# Fitting an antibody Fv to a bacterial S4 domain

How do you grip a surface with so few large side chains? This site, on a bacterial RNA-binding S4 domain-containing protein, spans helix, strand and loop and is rich in alanine, glycine and threonine. An antibody has to combine close packing with hydrogen bonds that repay the cost of displacing water.

Target sequence: MSTAKPTAKATAAEKIEIRADPIELTQLLKFAGLFESGGEAKHAINNGAVTVNGAVETAARKKILHGDVISCAGQTLVVKSLSK

Starting Fv: VH: EVQLVESGGGLVQPGGSLRLSCAASGFTISDYIMHWVRQAPGKGLEWVAAIQTLTGTTYYADSVKGRFTISADTSKNTAYLQMNSLRAEDTAVYYCSRPNSHGALAVWGQGTLVTVSS VL: DIQMTQSPSSLSASVGDRVTITCRASQDVIKFVAWYQQKPGKAPKLLIYSASNLQSGVPSRFSGSRSGTDFTLTISSLQPEDFATYYCQQYFPPPFTFGQGTKVEIK

A model of the two together, with the target as the first chain:
Amino acid sequence: MSTAKPTAKATAAEKIEIRADPIELTQLLKFAGLFESGGEAKHAINNGAVTVNGAVETAARKKILHGDVISCAGQTLVVKSLSK
Amino acid sequence: EVQLVESGGGLVQPGGSLRLSCAASGFTISDYIMHWVRQAPGKGLEWVAAIQTLTGTTYYADSVKGRFTISADTSKNTAYLQMNSLRAEDTAVYYCSRPNSHGALAVWGQGTLVTVSS
Amino acid sequence: DIQMTQSPSSLSASVGDRVTITCRASQDVIKFVAWYQQKPGKAPKLLIYSASNLQSGVPSRFSGSRSGTDFTLTISSLQPEDFATYYCQQYFPPPFTFGQGTKVEIK
Repeated sequence: MSTAKPTAKATAAEKIEIRADPIELTQLLKFAGLFESGGEAKHAINNGAVTVNGAVETAARKKILHGDVISCAGQTLVVKSLSK
Repeated sequence: EVQLVESGGGLVQPGGSLRLSCAASGFTISDYIMHWVRQAPGKGLEWVAAIQTLTGTTYYADSVKGRFTISADTSKNTAYLQMNSLRAEDTAVYYCSRPNSHGALAVWGQGTLVTVSS
Repeated sequence: DIQMTQSPSSLSASVGDRVTITCRASQDVIKFVAWYQQKPGKAPKLLIYSASNLQSGVPSRFSGSRSGTDFTLTISSLQPEDFATYYCQQYFPPPFTFGQGTKVEIK
């Protein structure tokens, strides 16, 4: 069951809260609302459209941790794990 | 109030250099990817460069790679575009811009004119 | 680099007309296309983001749609203040390229 709701705010880099890290990169991107499906998210990752901490990431199952900075489609997401 | 103000444009000779500034107010640039977009007189929009200020990651259009450097100074809440080896085709109004939360360019400055001419 | 091919390059229409501008991406950009309006001497103004989402404060006569790599901006009933040049932009991968623009002239 997803607890994810992306922030509705248009004014800042989004702090994306997850219940606990790690989360897989594809799951995070879908949770953040950037993509409607895991397939779209995987497509974006495989084609080099996603960075993790400033480096292009092509592994769809990359483990994402508290404090990681994700960029895709002109957006910046900062991951916050509520368990930390 | 969210605002971007560009400055530093002017007349410069081919081969010269110029540094543009983009002063931000009403928001913190470290939260955003900051962009430069230019428009030659009578022509369309051309995306130039972007910087993800949290990681320092930079992106450039092919037309400016190796000649232009985008940077940010978070203590001054200002982004910069250092333009070296300027050519006549770099003549344009230069806009800085900030995206909305979905990545589209929602906030624009008034632009600053750069003229490269003998 | 992804090319955004915009058509037509210009058009003339009367107040009240339905106007359609198209933009084709040379590669898949998913939904990450924006539309901008620019009036002479002014900075661009964002109209549509994520292919079909209306930016806050933009009149509802503007709409956007996507079919694969084809994107459409529609003005359902052209108003005198809609005289402007319109640009599409993809922002999926960098470089974040613009289309060449469509100038809309009111008769």

None of these binders was made or tested; all structures and binding effects are predictions. HC and LC mark the binder's heavy and light chains, each numbered sequentially, and residues without a prefix are the target's.

## CDR-H3 and CDR-L1

HC S101L + LC I30R, when placed in the starting design, shifted predicted binding sharply for the worse. HC Ser101 had rested against Ala10, and LC Ile30 against Phe35 and His43. The mutant had no reliable docking to inspect, though arginine is plausibly a poor substitute for a compact hydrophobe beside those rings.

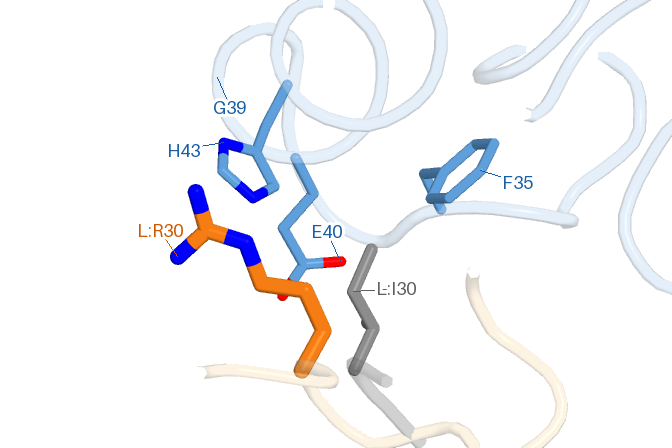
LC I30R is shown near Phe35, Glu40 and His43, with the old side chain gray, the new one orange and target residues blue. Here and below, any dashes link polar atoms that lie close in one sampled model; the description keeps to bonds found in a majority of the models.

## The heavy chain along the target's strands

The complex bearing HC Q52P + T57P was predicted to be looser than with the running best, still the starting design. HC Pro57 settled against Gly54, which the threonine had only grazed. However, HC Pro52 could not replace glutamine's hydrogen bond to Ser71, and HC Thr55 lost Asn53. Proline may also have constrained the loop.

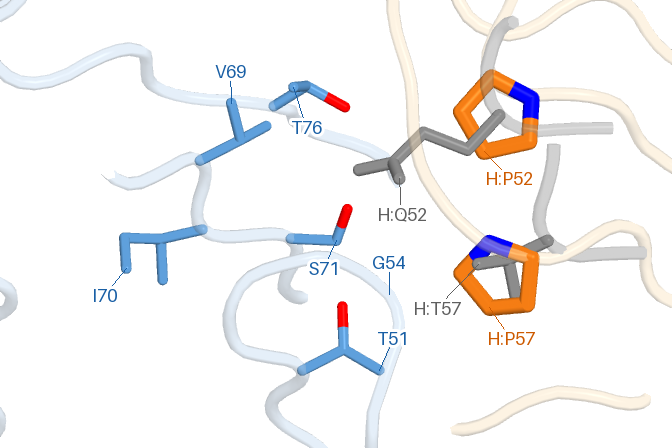
HC Q52P + T57P is shown with Gly54, Val69, Ser71 and Thr76.

The predicted binding verdict for HC D31W + Q52D + T55Q: worsened. HC Trp31 kept the backbone bond to Ala13 and packed there instead of on Ala12. HC Asp52 hydrogen-bonded to Thr76 as well as Ser71, while HC Gln55 kept its packing and added bonds to Thr51, Ser71 and the Asn53–Gly54 backbone. These richer contacts did not explain the loss; desolvating the aspartate was one possible cost.

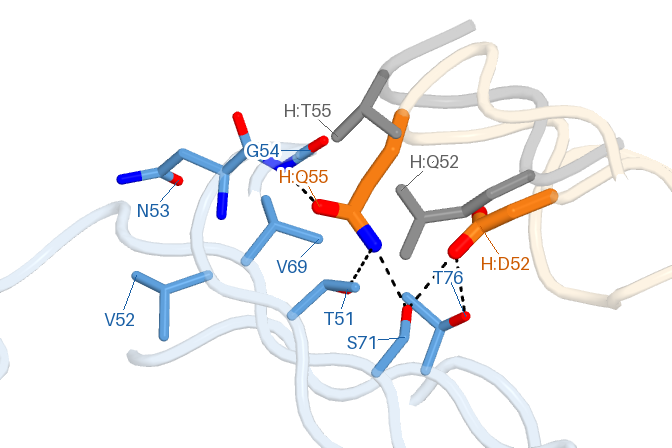
HC T55Q + Q52D is shown with Thr51, Asn53, Gly54, Ser71 and Thr76.

Computed affinity after HC I33L + N100R was reduced. HC Leu33 lay against Gly74 as isoleucine had, and neither residue at HC position 100 engaged the target consistently. A backbone hydrogen bond to Gln75 moved from HC His102 to HC Ser101, hinting at a shifted CDR-H3, but no clear cause emerged.

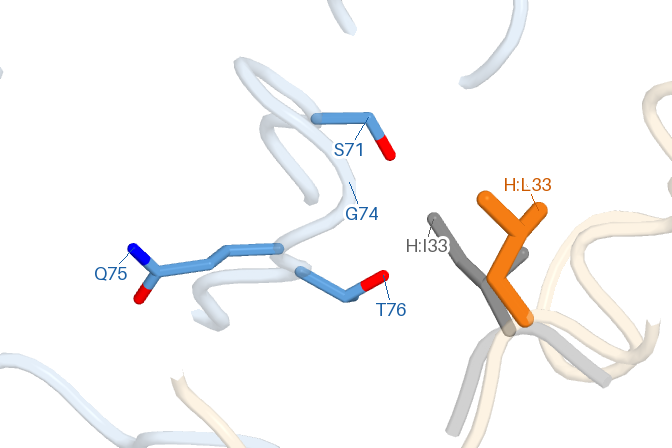
HC I33L is shown with Gly74, Gln75 and Thr76.

Versus the running best, HC Q52F + T55G was expected to be the weaker binder. HC Phe52 leaned on Ser71 but could not bond to its hydroxyl as glutamine had. HC Gly55 gave up threonine's packing on Asn53, Gly54 and Val69. New contact between HC Ile33 and Gln75 apparently did not compensate.

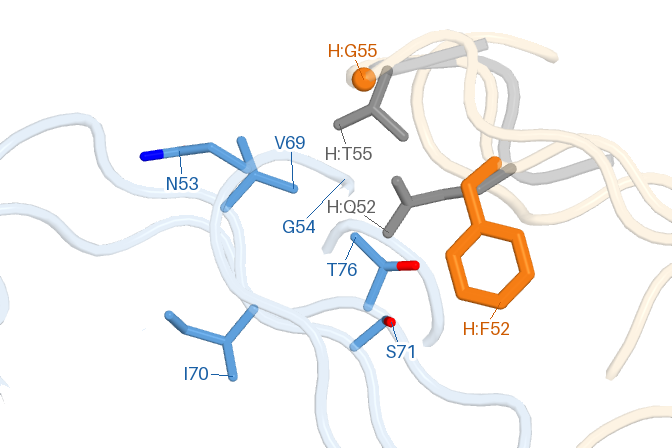
HC Q52F + T55G is shown with Asn53, Gly54, Val69 and Ser71.

## The Ala12 loop and the Phe35 patch

HC D31E + Y32H + LC F96Y shifted modelled binding favorably and became the running best. HC Glu31 packed against Ala12 and Ala13, where aspartate had packed on the first and made a backbone bond to the second. HC His32 retained Ala12 but lost tyrosine's packing and backbone bond at Thr11. LC Tyr96 just reached Gly74, where phenylalanine had made no lasting contact.

Elsewhere, LC Phe92 gained packing on His43, and LC Asp28 traded its hydrogen bond to that residue for packing. A subtle reseating may have helped, but no single swap could be credited.

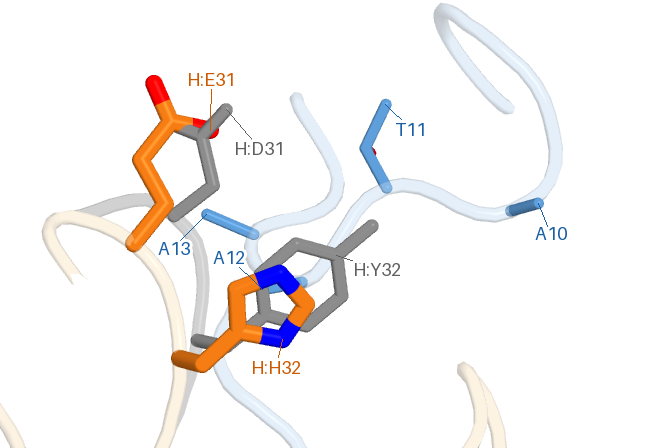
HC Y32H + D31E is shown with Thr11, Ala12 and Ala13.

The complex carrying LC F32M + Y91W was modelled as far looser than with the running best. LC Phe32 had covered Phe35 and Ala73, while LC Tyr91 brushed Ala73 and Gly74. No convincing bound arrangement emerged. Flexible methionine may have replaced a flat ring poorly, or tryptophan may have crowded the loop.

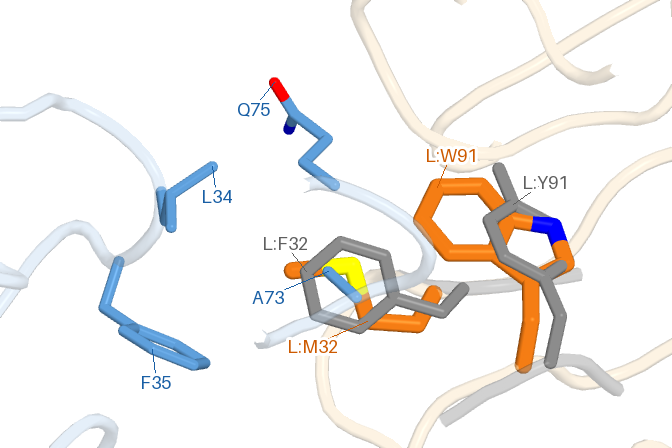
LC F32M + Y91W is shown with Leu34, Phe35 and Ala73.

For HC E31R + LC F32K + Y96N, the computed verdict was much worse binding. The swaps reversed the charge beside Ala12 and Ala13, removed the ring near Gly74, and put lysine where LC Phe32 had met Phe35 and Ala73. The mutant could not be placed reliably, but a charge on that nonpolar patch was a reasonable suspect.

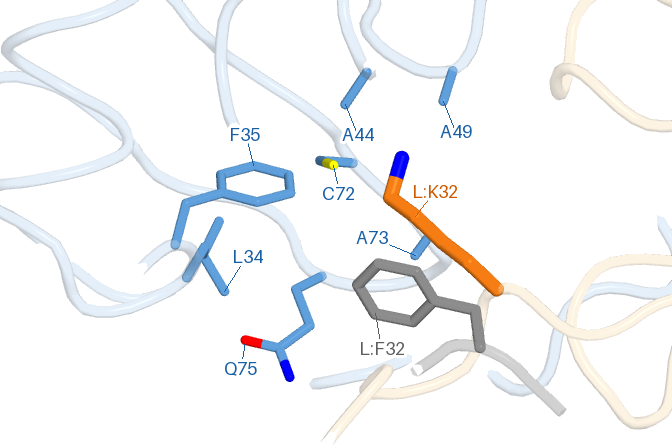
LC F32K is shown with Phe35, Ala44, Ala49 and Ala73.

## CDR-H2 and CDR-L3

Predicted affinity fell after HC T55D + LC Y96N. HC Asp55 stayed against Asn53 and Gly54 and bonded to the Gly54 backbone, but lost Val69. LC Asn96 dropped tyrosine's faint touch on Gly74. HC Gln52 picked up a bond to Ser71, yet that may not have offset trading threonine's methyl for a carboxylate near a valine.

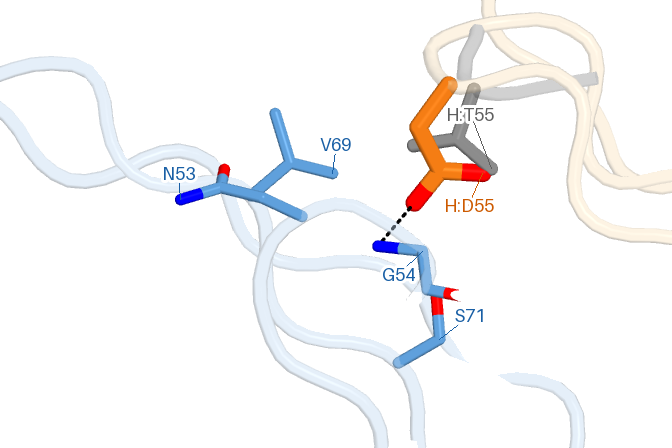
HC T55D is shown with Asn53, Gly54 and Val69.

Against the running best, HC E31Y + S101R + LC F92S was predicted to be the weaker binder. HC Tyr31 left Ala12 and Ala13 for Glu14, and HC Arg101 made a backbone bond to Gln75, which serine had only skimmed. LC Phe92 had spanned Phe35, His43, Ala44 and Ala49, whereas LC Ser92 scarcely reached Ala49.

HC Gln52 switched its bonding from Thr76 to Thr51 and Ser71, and LC Asp28 bonded to His43 again. Those polar contacts seemed poor payment for the lost aromatic cover.

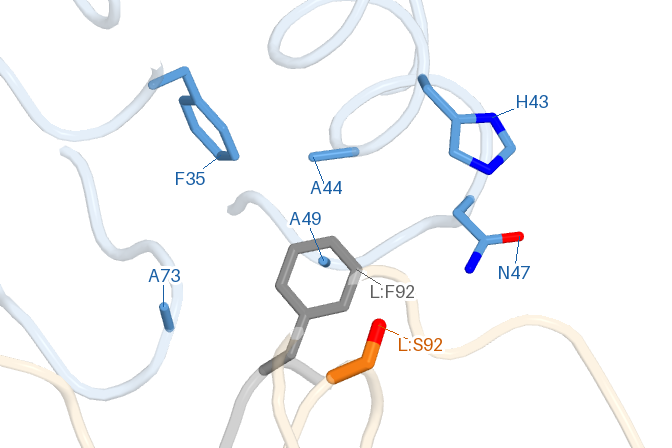
LC F92S is shown with Phe35, His43, Ala44 and Ala49.

Placing LC F92Y + P93F in the running best improved predicted binding, and this mutant took over. LC Tyr92 held Ala44 and Ala49 but lost Phe35 and His43, and LC Asp28 and LC Ile30 also stopped packing on His43. LC Phe93 lay across Gly48 and Ala49, where proline had only grazed Ala49. Glycine leaves backbone exposed for a flat ring to cover, which plausibly outweighed the losses.

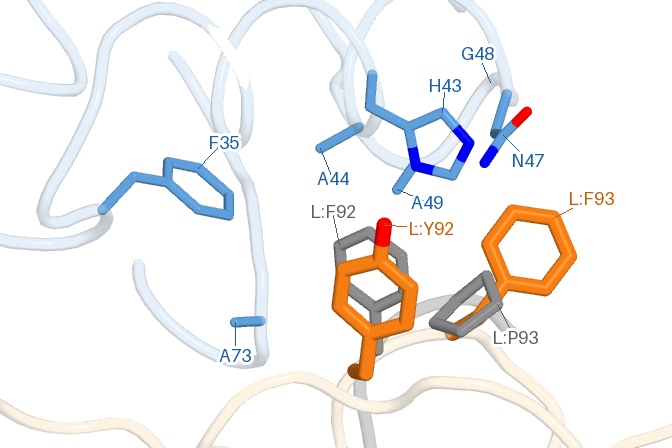
LC F92Y + P93F is shown with His43, Ala44, Gly48 and Ala49.

## CDR-H3 and the light-chain loops

With HC S101D + LC F32R, the complex was expected to be much looser than with the running best. Charges replaced both HC Ser101, lightly touching Gln75, and LC Phe32, seated on Phe35 and Ala73. The binding mode was too uncertain to read. As with methionine and lysine, losing that ring coincided with a large predicted drop, though always alongside other swaps.

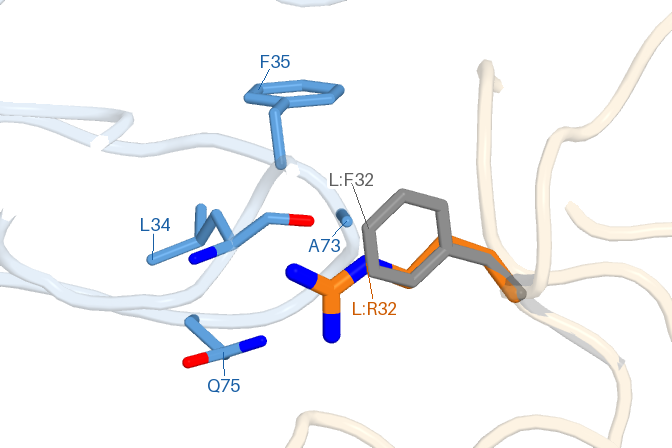
LC F32R is overlaid on the earlier design's pose, beside Leu34, Phe35 and Ala73.

The modelled verdict on HC S101W + LC F93N was greatly worsened binding. HC Trp101 packed on Glu14 instead of brushing Gln75. LC Asn93 kept Ala49 but uncovered Gly48, while LC Tyr92 gained a hydrogen bond to Asn47. The result fitted a useful role for LC Phe93, although bulk in CDR-H3 could also have hurt.

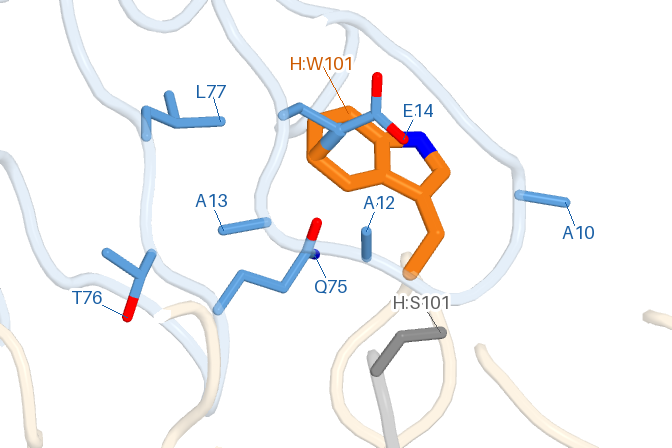
HC S101W is shown with Ala13, Glu14 and Gln75.

Expected affinity after HC T55S + LC I30V + K31L was sharply reduced. HC Ser55 lost threonine's hold on Asn53, Gly54 and Val69. LC Val30 still met Phe35, and LC Leu31 skimmed Leu34 and Glu36 where lysine had skimmed Gly33 and Leu34. The missing threonine methyl was the clearest suspect, though the contacts hardly explained so large a drop.

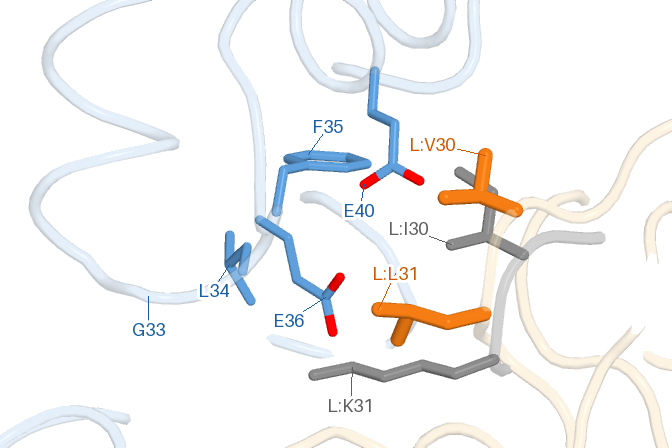
LC I30V + K31L is shown with Gly33, Leu34, Phe35 and Glu36.

## Around Thr76 and His43

Compared with the running best, HC Q52N + LC Y92F was predicted to be the stronger binder, and it was carried forward. The shorter HC Asn52 hydrogen-bonded to both Ser71 and Thr76, where glutamine had by then held only Thr76. Aspartate had reached the same pair in a losing mutant, so a neutral amide may suit these hydroxyls better.

Restored LC Phe92 added His43 to its Ala44 and Ala49 contacts. LC Asp28 and LC Ile30 packed on His43 again, the aspartate also making a backbone bond there, while HC Thr55 lost Asn53. Either swap could have driven the gain.

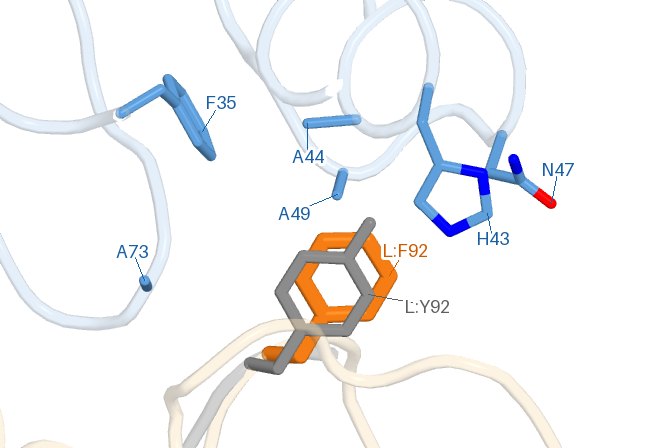
LC Y92F is shown with His43, Ala44, Asn47 and Ala49.

HC L54I + S101G left predicted binding about where it was, so the running best stayed. HC Ile54 kept leucine's Val69 contact and added Thr76. HC Gly101 exchanged a slight touch on Gln75 for a backbone-to-backbone bond with Ala10. Either both swaps mattered little or their effects cancelled.

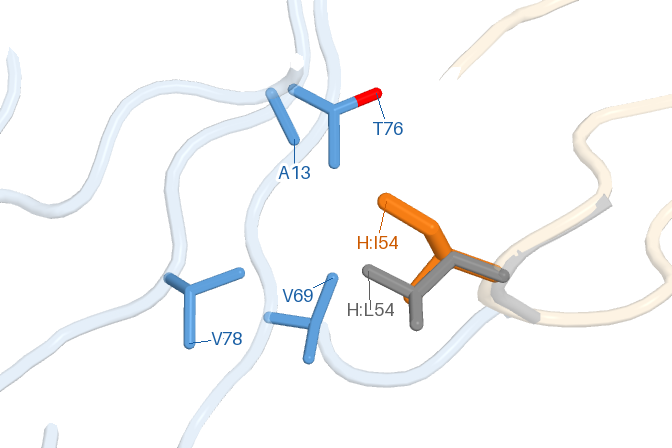
HC L54I is shown with Val69, Thr76 and Val78.

## What this target wants

The best design carried HC D31E + Y32H + Q52N and LC P93F + F96Y. It docked confidently and was predicted to bind far better than the start.

Final Fv: VH: EVQLVESGGGLVQPGGSLRLSCAASGFTISEHIMHWVRQAPGKGLEWVAAINTLTGTTYYADSVKGRFTISADTSKNTAYLQMNSLRAEDTAVYYCSRPNSHGALAVWGQGTLVTVSS VL: DIQMTQSPSSLSASVGDRVTITCRASQDVIKFVAWYQQKPGKAPKLLIYSASNLQSGVPSRFSGSRSGTDFTLTISSLQPEDFATYYCQQYFFPPYTFGQGTKVEIK

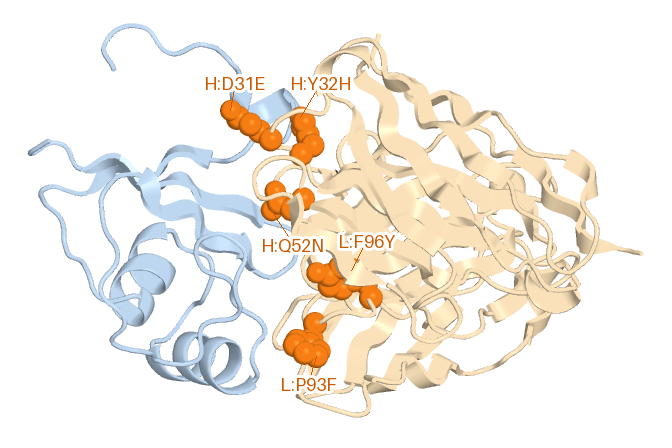
The final complex shows the target in pale blue, the binder in pale orange and side chains changed from the start as orange spheres.

With the caveat that swaps always came in groups, the predictions favored light-chain aromatics over the small-residue surface: LC Phe32 on Phe35 and Ala73, LC Tyr91 on Ala73, LC Phe92 on His43, Ala44 and Ala49, and LC Phe93 on Gly48 and Ala49. LC Ile30 and LC Asp28 flanked His43, and framework LC Arg66 formed a salt bridge with Glu40.

On the heavy chain, they favored a short neutral amide at HC position 52 for Ser71 and Thr76, threonine at HC 55 for Gly54 and Val69, and a branched hydrophobe at HC 54. HC Glu31 and HC His32 covered the Ala12–Ala13 loop, and HC Ile33 covered Gly74.

The predictions argued against replacing the ring at LC 32, putting small polar residues at LC 92 or 93, adding bulk or charge at HC 101, and giving up snug packing for extra hydrogen bonds.